Client: The target is a SPOCS domain-containing protein from Eubacteriales, possibly a single domain of it. The site is a surface of strands and loops that includes its N-terminal stretch, and the binder is a 63-residue minibinder with two helices.

Target sequence: MGTKVYDLIAYSGLADTLPDYSLRTNPTFKEINVDEMLQIPEQKPDIEQIIRVIAKANILCTKIIETPVSVDATTGERVETEAVDGTILTGYKVGVLGKIDQKIEYVADEETQSVHSAHFSIPFCAHIVLPLSFTPDQGVKVIPYIEDIYALQCDNRNIFKNVTILLDVLIGN

Starting binder: NSASEEIEEALFQIYLPLILQLLRLRRQIRKAEGEEREALQAQEAEVAQQIEAVMKKMAENNQ

The two are predicted to dock like this:
Amino acid sequence: MGTKVYDLIAYSGLADTLPDYSLRTNPTFKEINVDEMLQIPEQKPDIEQIIRVIAKANILCTKIIETPVSVDATTGERVETEAVDGTILTGYKVGVLGKIDQKIEYVADEETQSVHSAHFSIPFCAHIVLPLSFTPDQGVKVIPYIEDIYALQCDNRNIFKNVTILLDVLIGN
Amino acid sequence: NSASEEIEEALFQIYLPLILQLLRLRRQIRKAEGEEREALQAQEAEVAQQIEAVMKKMAENNQ
């Protein structure tokens, strides 16, 4: 579990290593940002200083999704279909549902300067285009890598948080 | 690994009292004037340096 420290906040849960795509055939992945405005629960005291943010990403389920695709009239093989906005379709995507579980530790804005924590969970979803070579009998595994965690205290009870996740897709036989 | 996690937690336990000290100094600075304020600001700078050193160690432990 990786840690970084920035602006008096320790961030824990960053990936120790990221995939090396120079060694991969048909690298399949997507980067996503998950951002949220978090509010300290009413029964907990106001924030003076956030001191640690811990995050963990988990994949809950995946499914294979058929998508539109062009077919070569002569060979009958799938070919990439590119939309005007640059989106490329190959006939299959993997749909991903996951969640980020988070713990925020902070010094309370009270005379004792007591340390408190609050827990939050946020779902995320993504669709990742699979390569033309993919067939539905192949297995798919999605591995989340937290690339970055950032928290900004907006006021004494509200926190803006962003988690950047790389979703790596492993395709097997 | 559990050894790296133990080191990270130990560093955090050094970090926490320093943060509390910094926050206390900042509260005092807001109420102080003149020479007292300048002395408190010097203490704040020293504590901030100690915090930066611990934060650097925490970052290096992940490399």

Consultant: All structures and binding effects discussed here come from computation, not from laboratory measurement. Each mutant is made from the best binder so far, the reference, and compared with it.

Client: What does A59N do, in the binder's second helix?

Consultant: It is predicted to bind better and becomes the reference. Alanine only grazes target T3, whereas asparagine hydrogen-bonds to the backbone of target V5. An amide suits an exposed strand backbone, which probably explains the gain.

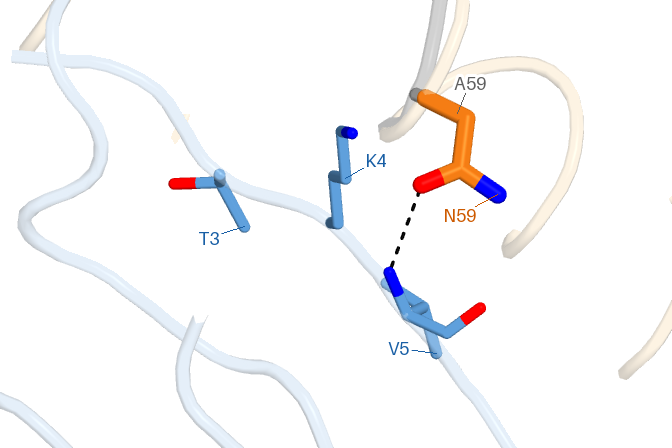
A59N near target T3, K4 and V5, with the old side chain gray, the new one orange and target residues blue. Dashes in these pictures mark polar contacts in a single prediction; a bond that most other predictions lack is treated as absent in the text.

Client: And I19M, in the first helix?

Consultant: The modelled interface deteriorates, so I19 stays. Both side chains rest against target L8, though binder Y15 loses its packing there. Flexible methionine may fill the space less well than branched isoleucine.

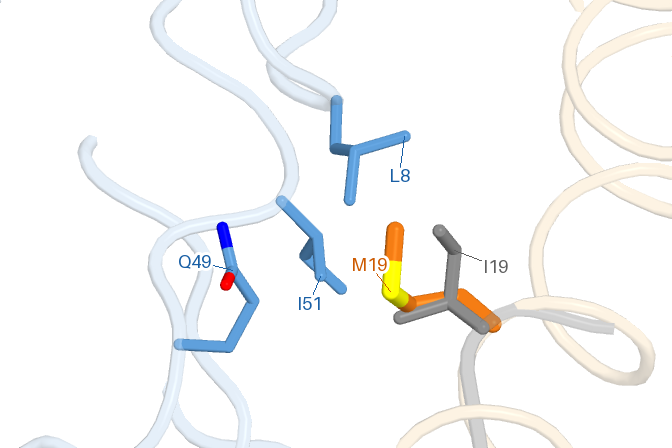
I19M with target L8, Q49 and I51.

Client: How about E8S+L16V+R24K+M58F?

Consultant: This mutant underperforms in silico and is dropped. S8 loses the hydrogen bond to target T3, K24 loses the one to target Q113, and V16 no longer reaches target V115. F58 adds packing on target T3 and binder Y15 gains a bond to the backbone of target I9, apparently without compensating. No single mutation can be blamed.

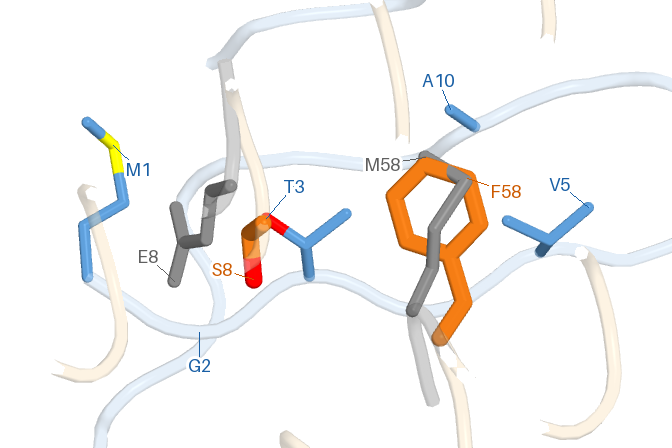
M58F and E8S with target M1, G2, T3, V5 and A10.

Client: What about L16F?

Consultant: It is expected to hurt, and leucine is kept. The ring packs against target I51 and V115, which leucine only brushes, but binder F12 loses its hold on target I51. The larger side chain may be crowding out its neighbor.

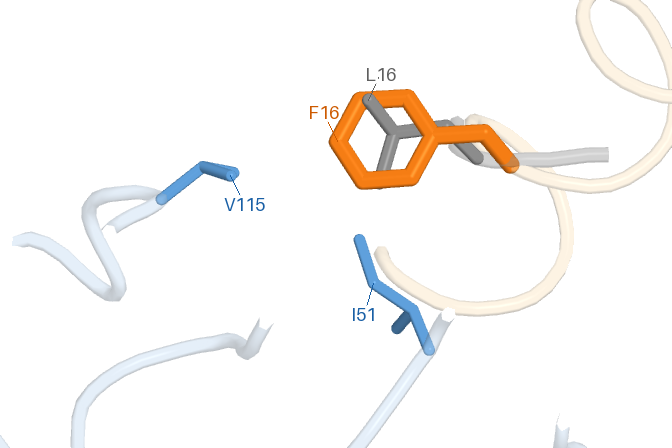
L16F with target I51 and V115.

Client: What happens with N59D?

Consultant: The mutant is predicted to bind worse, so N59 remains. The hydrogen bond to the backbone of target V5 gives way to glancing contacts. Aspartate has nearly the same shape but cannot donate a hydrogen bond, suggesting that the amide NH2 is what matters.

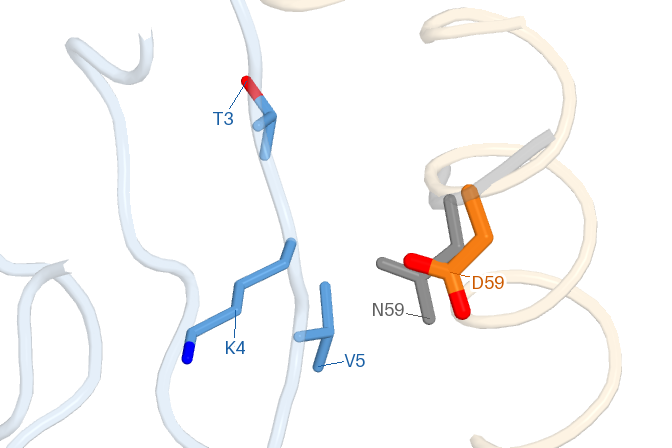
N59D with target T3, K4 and V5.

Client: And E5I+R24M?

Consultant: The pair is predicted to be damaging and is set aside. I5 loses a faint contact with target M1, and M24 cannot keep arginine's hydrogen bond to target Q113. The backbone of binder L20 gains a bond to that glutamine, but binder R27 loses its salt bridge with target D109. The cost can't be divided between the mutations.

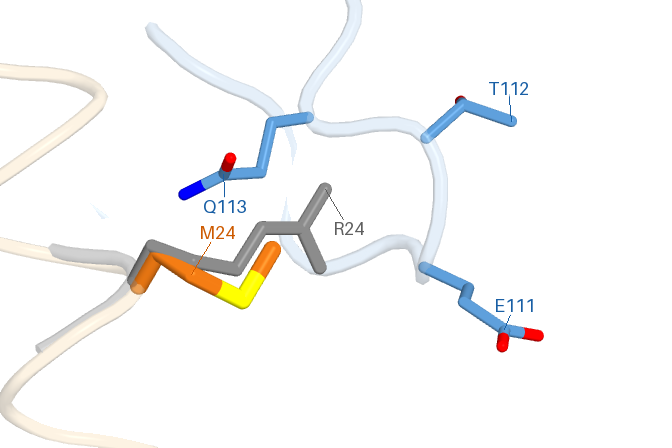
R24M with target E111, T112 and Q113.

Client: How does L22R fare?

Consultant: It is predicted to be tolerated, without a gain, so the reference stands. Either side chain only skims target L8, which may leave room for a charge.

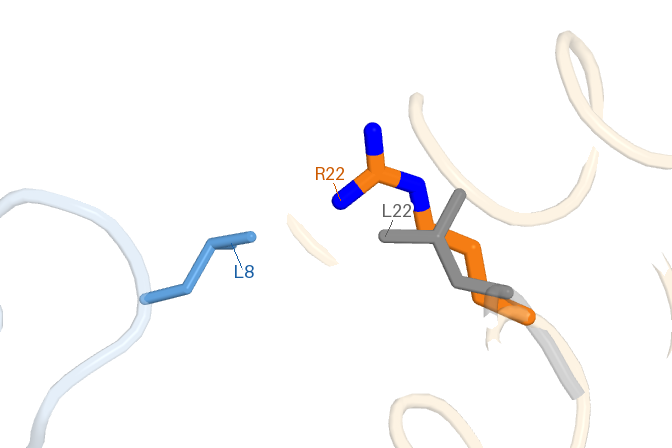
L22R with target L8.

Client: What about E9D+N62Q?

Consultant: The modelled interface deteriorates, and neither is kept. The shorter D9 loses the salt bridge with target R52. Q62 still packs on target G2 and T3 and adds a hydrogen bond to the latter's backbone. The lost bridge is the likelier cause, though it isn't isolated.

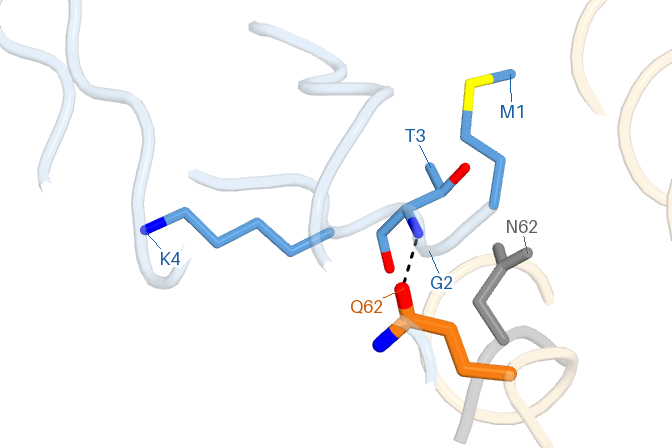
N62Q with target M1, G2, T3 and K4.

Client: And N62T?

Consultant: Predicted binding is essentially unchanged, and N62 stays. Threonine keeps the packing on target G2 and T3 and also bonds to the backbone of target T3. A hydrogen bond in the binder's terminal loop seems to be worth little.

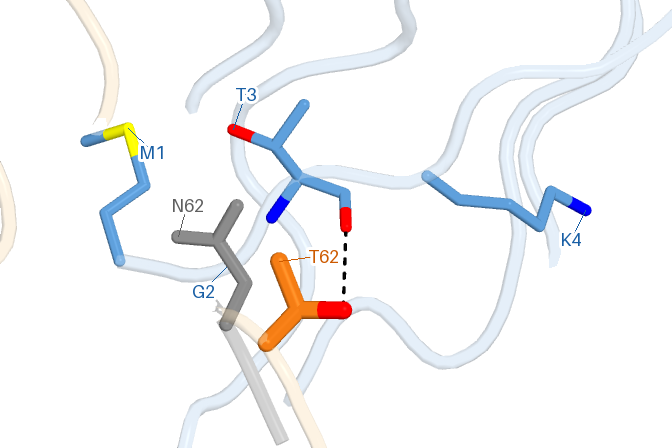
N62T with target M1, G2, T3 and K4.

Client: What does R24F+M55K do?

Consultant: It outperforms the reference in silico and replaces it. K55 packs on target V5 as methionine does, while its amine adds a hydrogen bond to the backbone of target D7. F24 gives up the bond to target Q113. Packing on target L8 passes from binder Y15 to binder L22. Lysine's greasy stem and polar tip offer a plausible explanation, but the mutations arrive together.

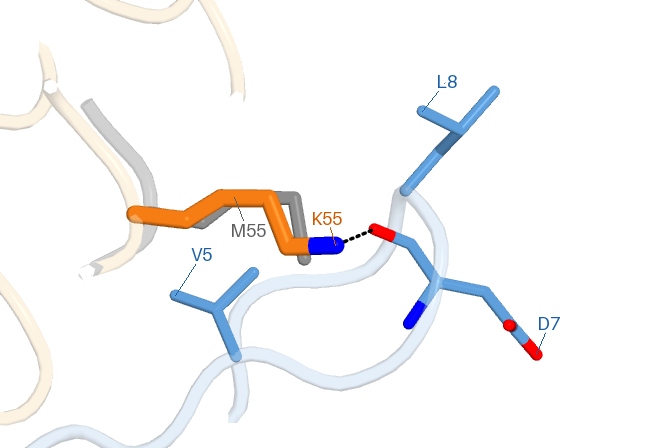
M55K with target V5, D7 and L8.

Client: And Y15L?

Consultant: It is predicted to be advantageous and is carried forward. Leucine keeps the packing on target V5 but loses tyrosine's hydrogen bond to the backbone of target L8. Meanwhile binder I19 gains packing on target I51, and binder I51 on target L8. The smaller residue may let both helices settle closer, outweighing the lost bond.

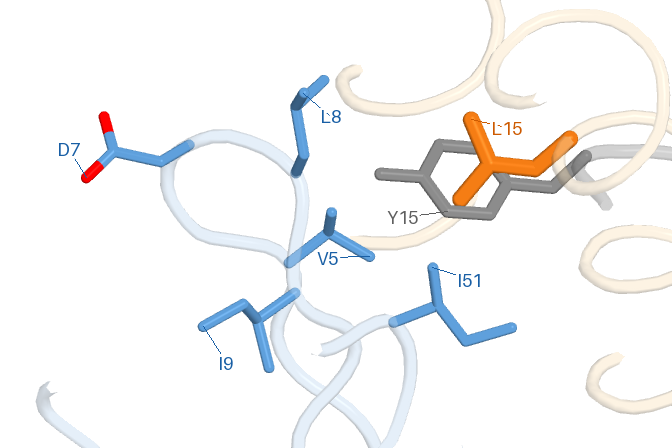
Y15L with target V5, D7, L8, I9 and I51.

Client: How about S4R+E8N+L20K+F24R?

Consultant: The modelled interface improves, making this the reference. R4 forms a salt bridge with target D16, where serine has no lasting contact. K20 keeps leucine's packing on target V107 and adds packing and hydrogen bonds with target Q113, involving both backbones. R24 also engages that glutamine, and binder L16 packs on target V115.

There are losses too. N8 gives up packing on target G2 and T3 and the bond to target T3, binder L15 loosens from target V5, and binder R27 loses contacts with target E111 and Q113. The credit belongs to the set.

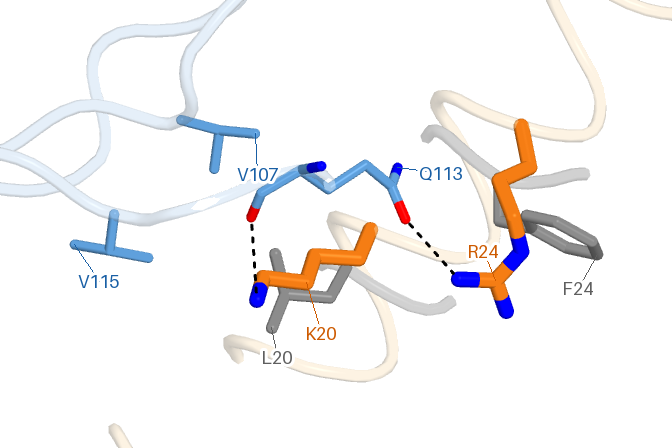
L20K and F24R with target V107, Q113 and V115.

Client: What happens with F12L?

Consultant: It is predicted to bind worse, so F12 is retained. The ring spans target A10, I51 and R52, while leucine holds only the arginine. This patch appears to need a broad hydrophobic side chain.

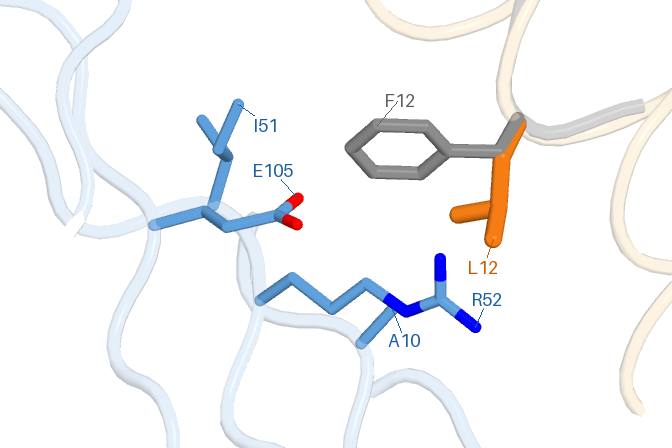
F12L with target A10, I51, R52 and E105.

Client: And R4S+L15Y+K20L+N59E?

Consultant: This mutant underperforms badly in silico and is discarded. S4 loses the bridge to target D16, L20 the contacts with target Q113, and E59 the bond to the backbone of target V5. Y15 regains its contacts with target V5 and L8, but binder I19 leaves target I51 and binder R24 lets go of target Q113. A few gains elsewhere don't make up for this, and the large drop probably reflects several losses at once.

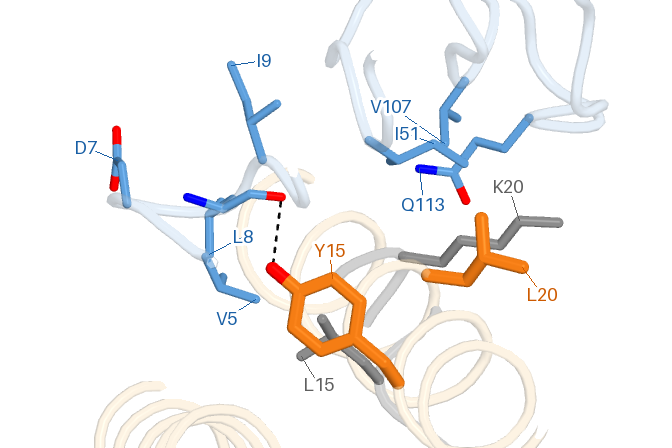
K20L and L15Y with target V5, D7, L8, I9, I51, V107 and Q113.

Client: What about R26D?

Consultant: It makes no real difference to predicted binding and isn't adopted. Arginine only brushes target L8 and aspartate has no stable contact, so this position seems too peripheral for its charge to matter.

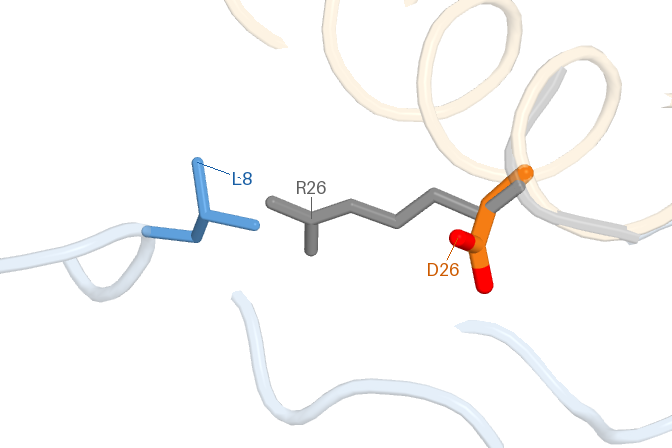
R26D with target L8.

Client: How does R24N fare?

Consultant: It is predicted to be tolerated, with the reference unchanged. Asparagine loses both the hydrogen bond and the packing on target Q113, so those contacts appear dispensable here, perhaps because binder K20 also engages that residue.

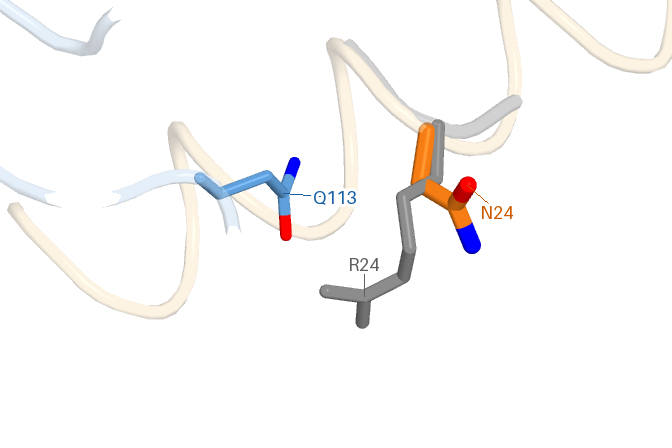
R24N with target Q113.

Client: And R24F by itself?

Consultant: It performs about the same in silico, and R24 stays. Phenylalanine likewise only grazes target Q113. This suggests that position 24 drives neither of the earlier gains it accompanies, pointing toward M55K in the first, although the background differs.

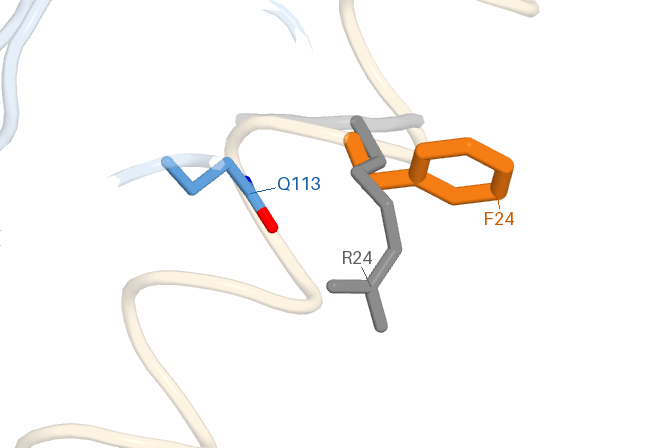
R24F with target Q113.

Client: What does E5V+K20R+L23I+N59D do?

Consultant: It is predicted to bind far worse and is rejected. V5 grazes target M1 as glutamate does, and I23 keeps the packing on target E48, Q49 and V107. R20 retains the hydrogen bonds with target Q113 but loses packing on it and on target V107, while D59 loses steady contact altogether. Binder I19 also leaves target L8, and binder R24 leaves target Q113. N59D is expected to hurt on its own, so it probably contributes, but the others' shares are unknown.

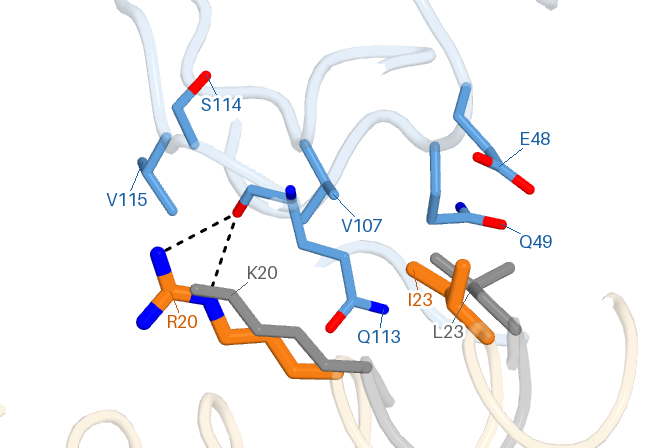
L23I and K20R with target E48, Q49, V107, Q113, S114 and V115.

Client: And N1S+K56Q?

Consultant: The pair is predicted to be neutral and isn't kept. Neither position has a lasting contact with the target, before or after.

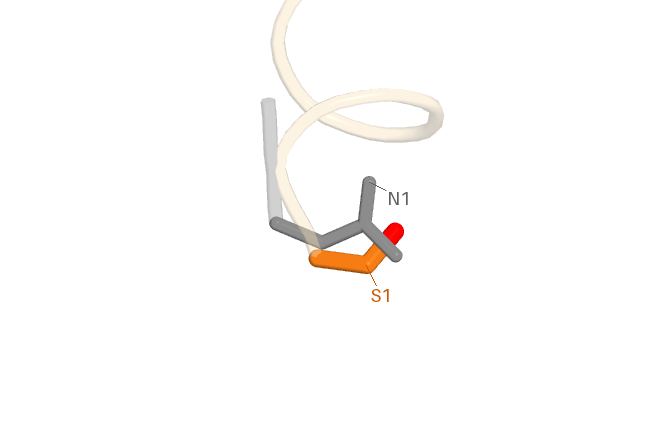
N1S, with no target residue close enough to be drawn.

Client: Which design is best overall?

Consultant: It carries S4R+E8N+Y15L+L20K+M55K+A59N, with position 24 back at its original arginine. It is predicted to bind far better than the start, and its interface is modelled with confidence.

Final binder: NSAREEINEALFQILLPLIKQLLRLRRQIRKAEGEEREALQAQEAEVAQQIEAVKKKMNENNQ

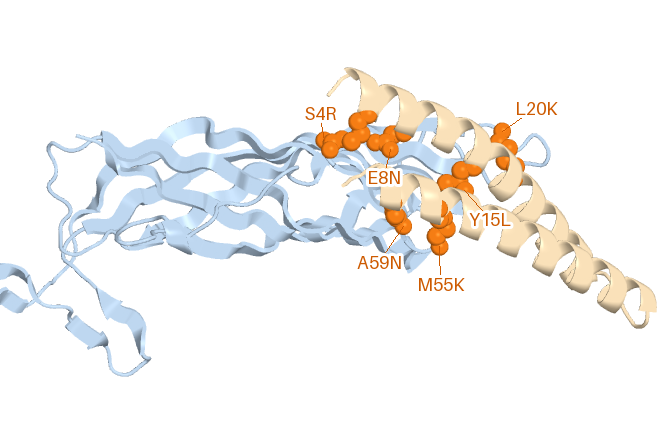
The whole final complex, with the target pale blue, the binder pale orange and side chains that differ from the start as orange spheres.

Client: So what does this target want from a binder?

Consultant: The predictions favor a closely fitted hydrophobic center. That means a broad ring at binder position 12 over target A10, I51 and R52, leucine at 15 and 16, and isoleucine at 19 against target L8 and I51. Binder L23 covers target E48, Q49 and V107, while binder L22 and I51 meet target L8, and binder M58 meets target V5.

Around that center, they favor polar groups that reach the target's backbone, most clearly binder N59 at target V5. Binder K55 and K20 combine such bonds with packing, and binder R4, E9 and R27 form salt bridges with target D16, R52 and E48, though none of these is tested alone.

They argue against an acid at binder position 59, leucine at 12, methionine at 19, aromatic bulk at 15 or 16, and probably a shorter acid at 9. Binder positions 1, 22, 24, 26, 56 and 62 tolerate at least some changes, so an extra contact is not in itself a reason to expect tighter binding.